Designing a nanobody against a YlbF family regulator

An arginine flanked by acidic and hydrophobic side chains marks the helical binding site on this YlbF family regulator from Verrucomicrobiota. All structures and binding effects described here come from computation, not measurement.

Target sequence: MTLLAETSAVMTKTRELCAAIAGDEHFSRLQKDVERFLEDDCARLMYKTVHERGEELHQKQHAGIKLAPTEIGEFEAARDELMRNEVASSFLEAQGELEAMQRTIGKYITMTLELGRVPTEGELAESEGGCCGGGGGGGGCCS

Starting nanobody: DVQLQASGGGSVQAGGSLRLSCVASQNISEFIGIGWYRQVPGSQRERVALIAVAFIKYAGSVEGRFTISRDNAKNSIYLQMNNLKPEDSAVYYCRAIRYDDYWGQGTQVTVSS

Predicted complex (target, then binder):
């Protein structure tokens, strides 16, 4: 029997994990928040405005052009307006939570293959914060 | 300024299959929504399938028969349509969303009994 056999313990638990995700009420709410944003022209316009103004400021910084206080103020005002829009802010939260769930589950799998055991929450946190796992001493490991 | 080119439509008998393709002029990996819609004359467009962020949704009438997919390397969006019914006859449009909506020109699917 292989690890990917239909009846293997690995595949049985994988399907149980997927069922837990699919049945989760919070997951369903996050999906609805994303769908609502995709159909809300006003929220998407606010999102676009923030992106475009942010990109303009970023390009000016890289070109060495001084940013005017009014340009910064207009960007910050647009960002603040976006965050006050419930549809847009709910979308941003949902996007972040869905991506974090995928990343965290994937990291558990990847680290289990690397370690040959289930990683601790501390080990997961360390791998997000640095390029090297913990360990004693060796300066210069990931600089 | 994203352009979408839809293709793959045609005539098929009930129970048959078709695969629709939609090629984008830009990298589709950054889009937050990608989907297929269909429209019969005199009706509003209806959503058939959606890829959004980290999930996929289907219209109930096509669930289990249609599969949406994407190939970021080819900037392409697909709709595999199996077990086609006369009720599936429509013009099919691909849609991509980054900030603005972008729509393909449509491809006709005709299913005869």
């Amino acid at each position: 029997m292989t690890l990917l056999a239909e009846t293997s313990a690995v595949m049985t638990k994988t399907r149980e994990l997927c069922a837990a995700i699919a049945g989760d009420e919070h997951f369903s709410r996050l999906q609805k928040d994303v769908e609502r944003f995709l159909e809300d022209d006003c929220a998407r316009l606010m999102y676009k405005t923030v992106h475009e103004r942010g990109e303009e400021l970023h390009q000016k910084q890289h070109a060495g052009i001084k940013l005017a206080p009014t340009e910064i103020g207009e960007f910050e005002a647009a960002r603040d307006e976006l965050m006050r829009n419930e549809v847009a802010s709910s979308f941003l939260e949902a996007q972040g939570e869905l991506e974090a769930m995928q990343r965290t589950i994937g990291k558990y799998i990847t680290m289990t293959l690397e370690l040959g055991r289930v990683p601790t929450e501390g080990e997961l946190a360390e791998s997000e914060g640095g390029c090297c796992g913990g360990g004693g001493g060796g300066g210069g490991c990931c600089s | 300024d994203v352009q979408l080119q839809a293709s793959g439509g045609g005539s098929v008998q009930a129970g048959g299959s078709l695969r629709l393709s939609c090629v984008a002029s830009q990298n589709i990996s950054e889009f937050i929504g990608i989907g297929w819609y269909r429209q019969v004359p005199g009706s509003q467009r209806e959503r058939v399938a959606l890829i959004a962020v980290a999930f996929i949704k289907y219209a109930g009438s096509v669930e289990g028969r249609f599969t949406i997919s994407r190939d970021n390397a080819k900037n392409s969006i697909y709709l595999q349509m199996n077990n086609l019914k006369p009720e599936d006859s429509a013009v099919y449009y691909c849609r991509a969303i980054r900030y603005d909506d972008y729509w393909g020109q449509g491809t006709q699917v005709t299913v005869s009994s």

Residues are numbered sequentially along each chain, without an antibody numbering scheme. That arginine, target Arg44, initially forms a salt bridge with binder Asp101, accepts packing from binder Ile97 and hydrogen-bonds to the backbone of binder Tyr99. Binder Ile32 and the CDR2 loop cover neighboring, largely hydrophobic surface. Every substitution is in the binder, and each variant is built on and compared with the incumbent, the best design so far.

1. L50F/F55T changes CDR2, where Leu50 rests on target Leu38 and Phe55 lies across target Gln31, Val34, Glu35 and Leu98. Predicted binding is greatly reduced, and the starting design remains the incumbent. The complex cannot be modelled reliably. Threonine may leave too much surface uncovered, or the new ring may crowd Leu38, but the two effects cannot be separated.

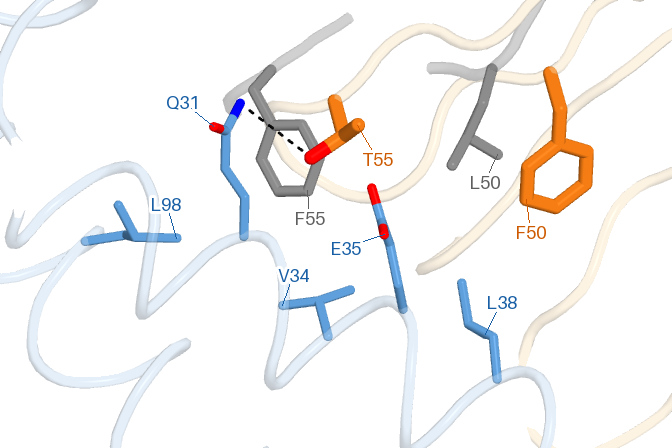
L50F/F55T near target Gln31, Val34, Glu35, Leu38 and Leu98, with old side chains gray, new ones orange and target residues blue. Each close-up shows one of several predicted models, with close polar atoms joined by dashes; only those that persist from model to model count as bonds in the text.

2. F55M/D100Y replaces the same ring, along with the CDR3 aspartate that pairs with target Lys48. The variant ranks far lower and is dropped. Again, no dependable binding arrangement emerges. Flexible methionine may be a poor stand-in for a flat ring, and tyrosine cannot form the salt bridge; either could matter.

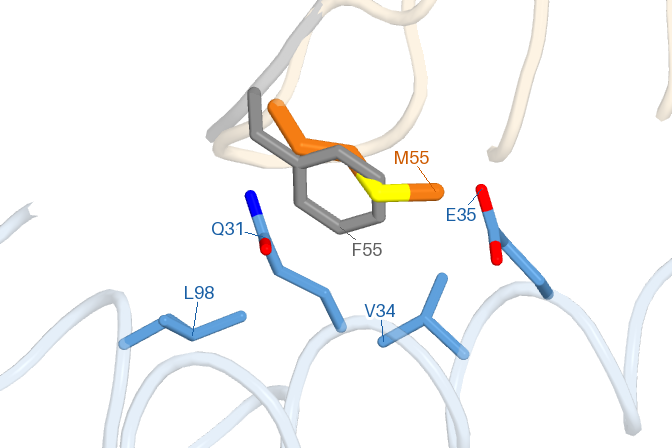
F55M, laid onto the earlier design's pose, near target Gln31, Val34, Glu35 and Leu98.

3. I32F/Y99F alters CDR1 Ile32, which contacts target Phe37, Leu38 and Phe91, and CDR3 Tyr99, which lies against target Tyr47, Lys48 and His51 and hydrogen-bonds to the histidine. Predicted binding is improved, and both substitutions are carried forward. Phe32 trades Leu38 for Tyr47, joining an aromatic cluster that plausibly suits a ring. Phe99 keeps its packing and backbone bond, so the lost bond to His51 appears affordable.

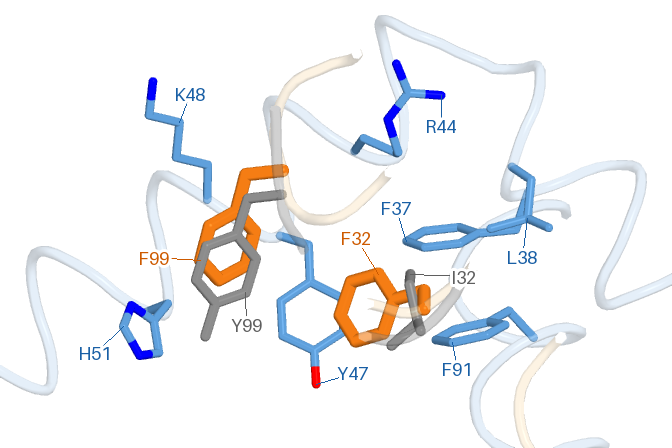
I32F/Y99F among target Phe37, Leu38, Arg44, Tyr47, Lys48, His51 and Phe91.

4. F99G removes the side chain that covers target Tyr47, Lys48 and His51. The change is computed to be strongly unfavorable, so Phe99 stays. Glycine preserves the backbone bond to target Arg44 but loses all that packing, and may loosen the loop. The ring shared by tyrosine and phenylalanine therefore seems to be the important feature.

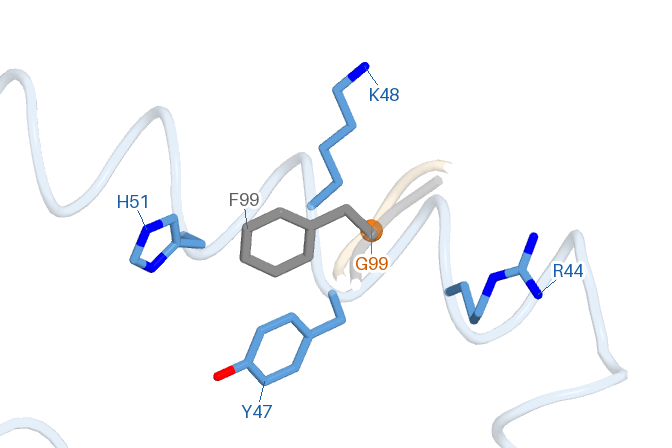
F99G beside target Arg44, Tyr47, Lys48 and His51.

5. V53L/I97V enlarges CDR2 Val53, now touching target Val34 and Phe91, and trims CDR3 Ile97, which touches target Leu38 and Arg44. This variant ranks higher and becomes the incumbent. Leu53 additionally reaches target Gln95, while Val97 retains only Arg44. Hydrogen bonds appear from binder Tyr37, Lys57 and Arg95 to target Glu39, Gln31 and the Leu38 backbone, respectively, although Phe55 leaves target Leu98. The interface may settle more snugly, but neither substitution can take the credit alone.

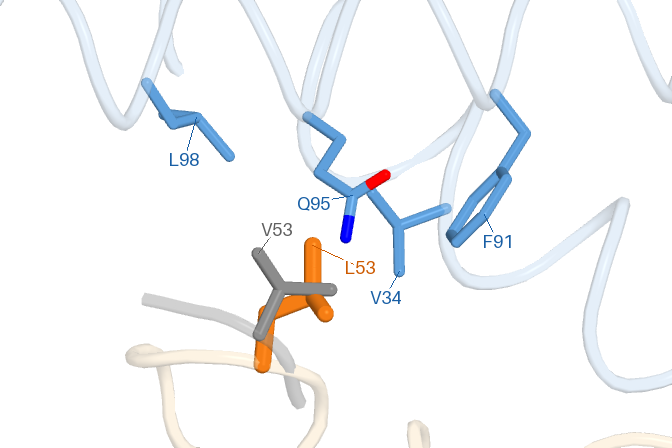
V53L near target Val34, Phe91, Gln95 and Leu98.

6. F32L replaces the ring nestled among target Phe37, Tyr47 and Phe91. Predicted binding is reduced, and the incumbent stands. Leucine still meets Tyr47 and Phe91 but misses Phe37. A broad aromatic side chain probably fills this cluster better than a branched aliphatic one.

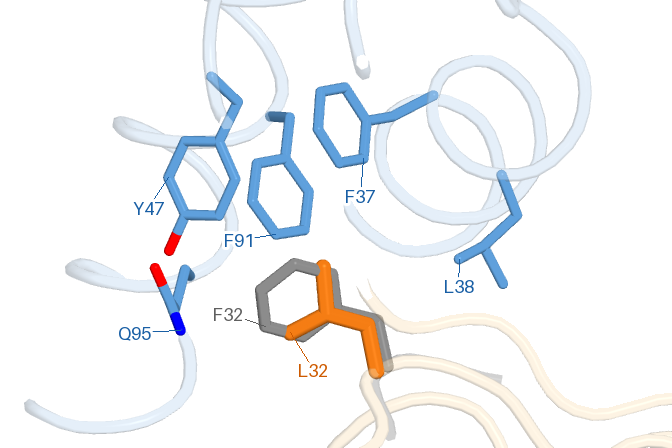
F32L among target Phe37, Leu38, Tyr47, Phe91 and Gln95.

7. A54I enlarges a CDR2 alanine that only grazes target Gln102. The substitution is computed to be favorable and joins the incumbent. Isoleucine packs against both Gln102 and target Leu98, likely burying nonpolar surface beyond alanine's reach.

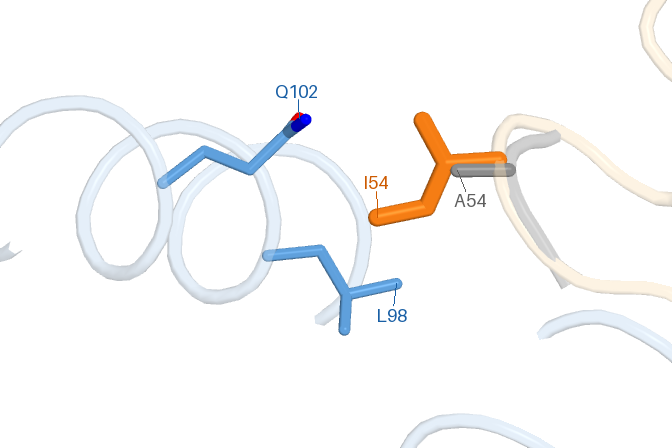
A54I beside target Leu98 and Gln102.

8. L53P puts proline in place of the leucine spanning target Val34, Phe91 and Gln95. The variant ranks lower, so Leu53 is retained. Proline contacts only Gln95, and binder Lys57 exchanges its hydrogen bond to target Gln31 for a salt bridge with Glu35. Lost hydrophobic packing is a likely cost, perhaps compounded by proline's constraint on the backbone.

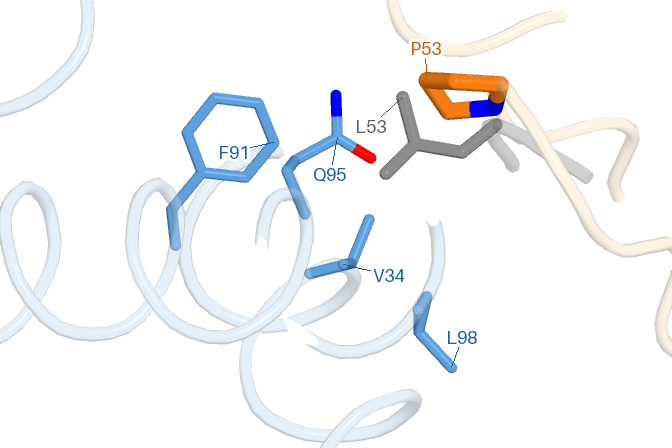
L53P near target Val34, Phe91, Gln95 and Leu98.

9. R98I changes a CDR3 arginine that merely brushes target Arg44 and His51. Predicted binding is reduced, and Arg98 stays. Isoleucine finds no lasting target partner, while binder Phe55 shifts from target Glu35 toward Phe27 and Leu30. The local contacts do not explain the loss; an effect on loop shape is possible.

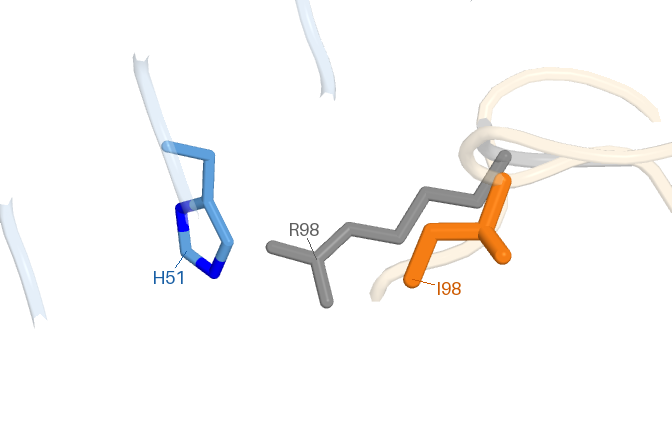
R98I near target His51.

10. D101Y replaces the CDR3 aspartate that bridges to target Arg44 while lying near the like-charged target Asp41. The change is computed to be unfavorable and is not kept. Tyrosine packs on Arg44 and hydrogen-bonds to it, to target Glu39 and to the target's Leu38 backbone. However, the salt bridge is gone, as is the bond from binder Arg95 to that backbone. The new interactions apparently fail to repay those displaced.

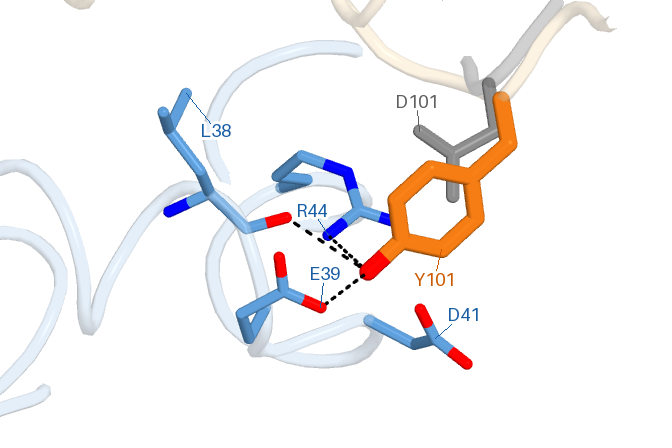
D101Y among target Leu38, Glu39, Asp41 and Arg44.

11. F55L/R98K changes the ring over target Gln31, Val34, Glu35 and Leu98, together with the arginine skimming target Arg44 and His51. The pair ranks lower, leaving the incumbent in place. Leu55 gains target Phe27 but loses Glu35, Lys98 hardly engages Arg44, and binder Lys57 moves from target Gln31 to Glu35. Leucine may fit this patch less well, though the lysine could also contribute.

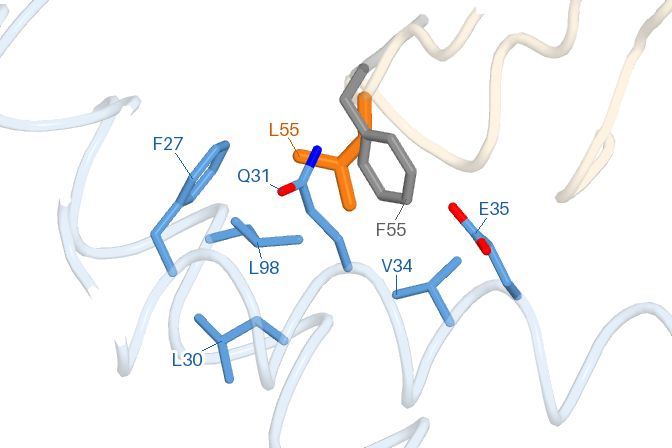
F55L near target Phe27, Leu30, Gln31, Val34, Glu35 and Leu98.

12. I54Y/D101Q replaces the isoleucine on target Leu98 and Gln102 and the aspartate paired with target Arg44. Predicted binding is essentially unchanged, and the incumbent is kept. Tyr54 covers target Gln95, Leu98 and Glu99, while binder Leu53 loses its packing. Gln101 only skims Asp41 and Arg44, giving up both repulsion and attraction. Gains and losses may cancel, and the salt bridge does not appear indispensable.

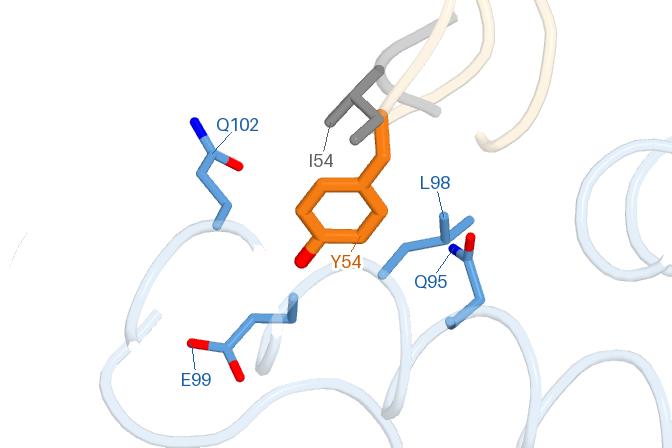
I54Y beside target Gln95, Leu98, Glu99 and Gln102.

13. V97L/D101G alters two neighbors of target Arg44, one packing against it and one pairing with its charge. Predicted binding is reduced, so neither substitution is adopted. Leu97 contacts target Leu38 instead, Gly101 makes no persistent contact, and binder Leu50 loses Leu38. Releasing Arg44 at both positions may be costly, as may glycine's flexibility.

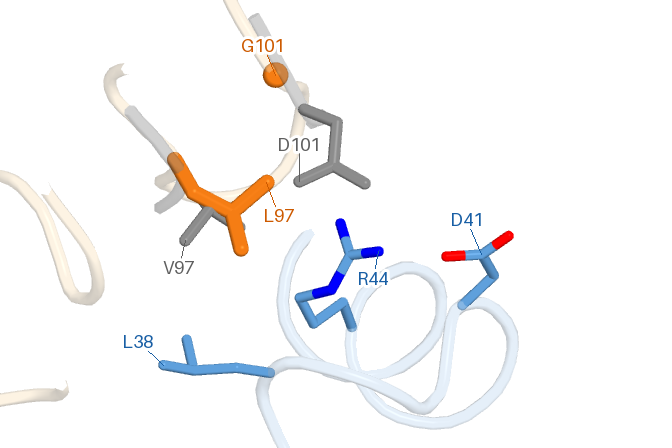
V97L/D101G near target Leu38, Asp41 and Arg44.

14. F55Y/V97D adds a hydroxyl to the ring on target Gln31, Val34, Glu35 and Leu98, and a charge where valine meets target Arg44. The variant ranks much lower and is set aside. Tyr55 hydrogen-bonds to the Gln31 backbone and Asp97 bridges to Arg44. Yet Tyr55 loses Glu35 and Leu98, binder Leu50 loses target Leu38, and binder Leu53 loses target Phe91. The polar bonds probably cannot offset lost packing and the cost of shedding water.

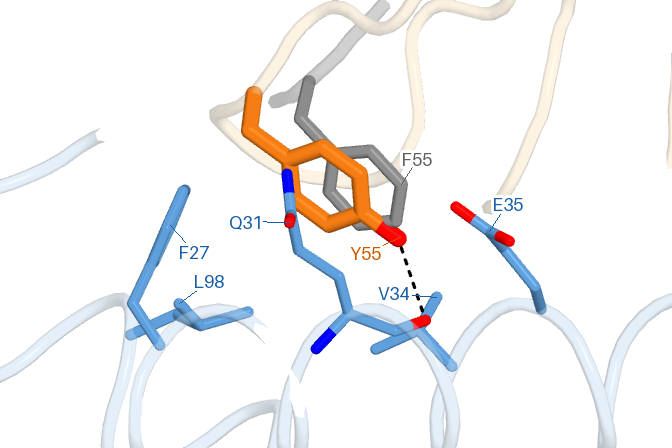
F55Y near target Phe27, Gln31, Val34, Glu35 and Leu98.

15. D100T removes the charge paired with target Lys48. The substitution is computed to be unfavorable, and Asp100 remains. Threonine makes only glancing contact with target Arg44, and binder Phe55 again drifts toward target Phe27 and Leu30. The missing salt bridge is the simplest explanation.

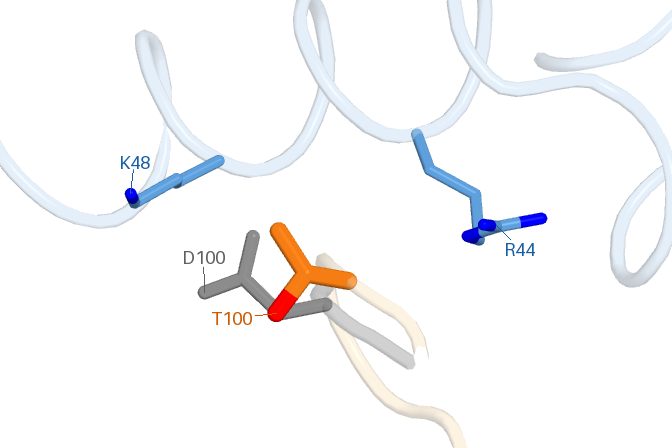
D100T near target Arg44 and Lys48.

The best design overall is variant 7, carrying I32F/V53L/A54I/I97V/Y99F. It ranks far higher than the starting nanobody, and its interface is predicted with confidence.

Final nanobody: DVQLQASGGGSVQAGGSLRLSCVASQNISEFFGIGWYRQVPGSQRERVALIALIFIKYAGSVEGRFTISRDNAKNSIYLQMNNLKPEDSAVYYCRAVRFDDYWGQGTQVTVSS

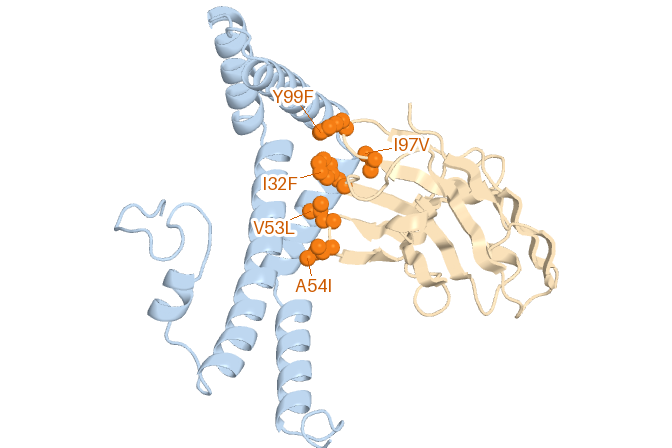
The whole final complex, with the target pale blue, the binder pale orange and side chains that differ from the start as orange spheres.

For this target, the predictions favor a binder ring at position 32 among target Phe37, Tyr47 and Phe91, and another at 99 against target Tyr47, Lys48 and His51. They favor substantial hydrophobic side chains at 53 and 54, covering target Val34, Phe91 and Leu98. Phe55 also appears worth keeping, although it is only ever replaced alongside another residue.

Around target Arg44, the favored arrangement is compact Val97, the backbone bond from position 99 and Asp101, which may be replaceable in combination with another change. Binder Asp100 should stay paired with target Lys48, and Arg98 is preferred despite its scant contact. Binder Arg47 and Arg95 complement target Glu35 and Glu39, but are untested. The predictions discourage removing the rings, placing proline at 53, and adding polar bonds at the expense of existing packing or charge pairs.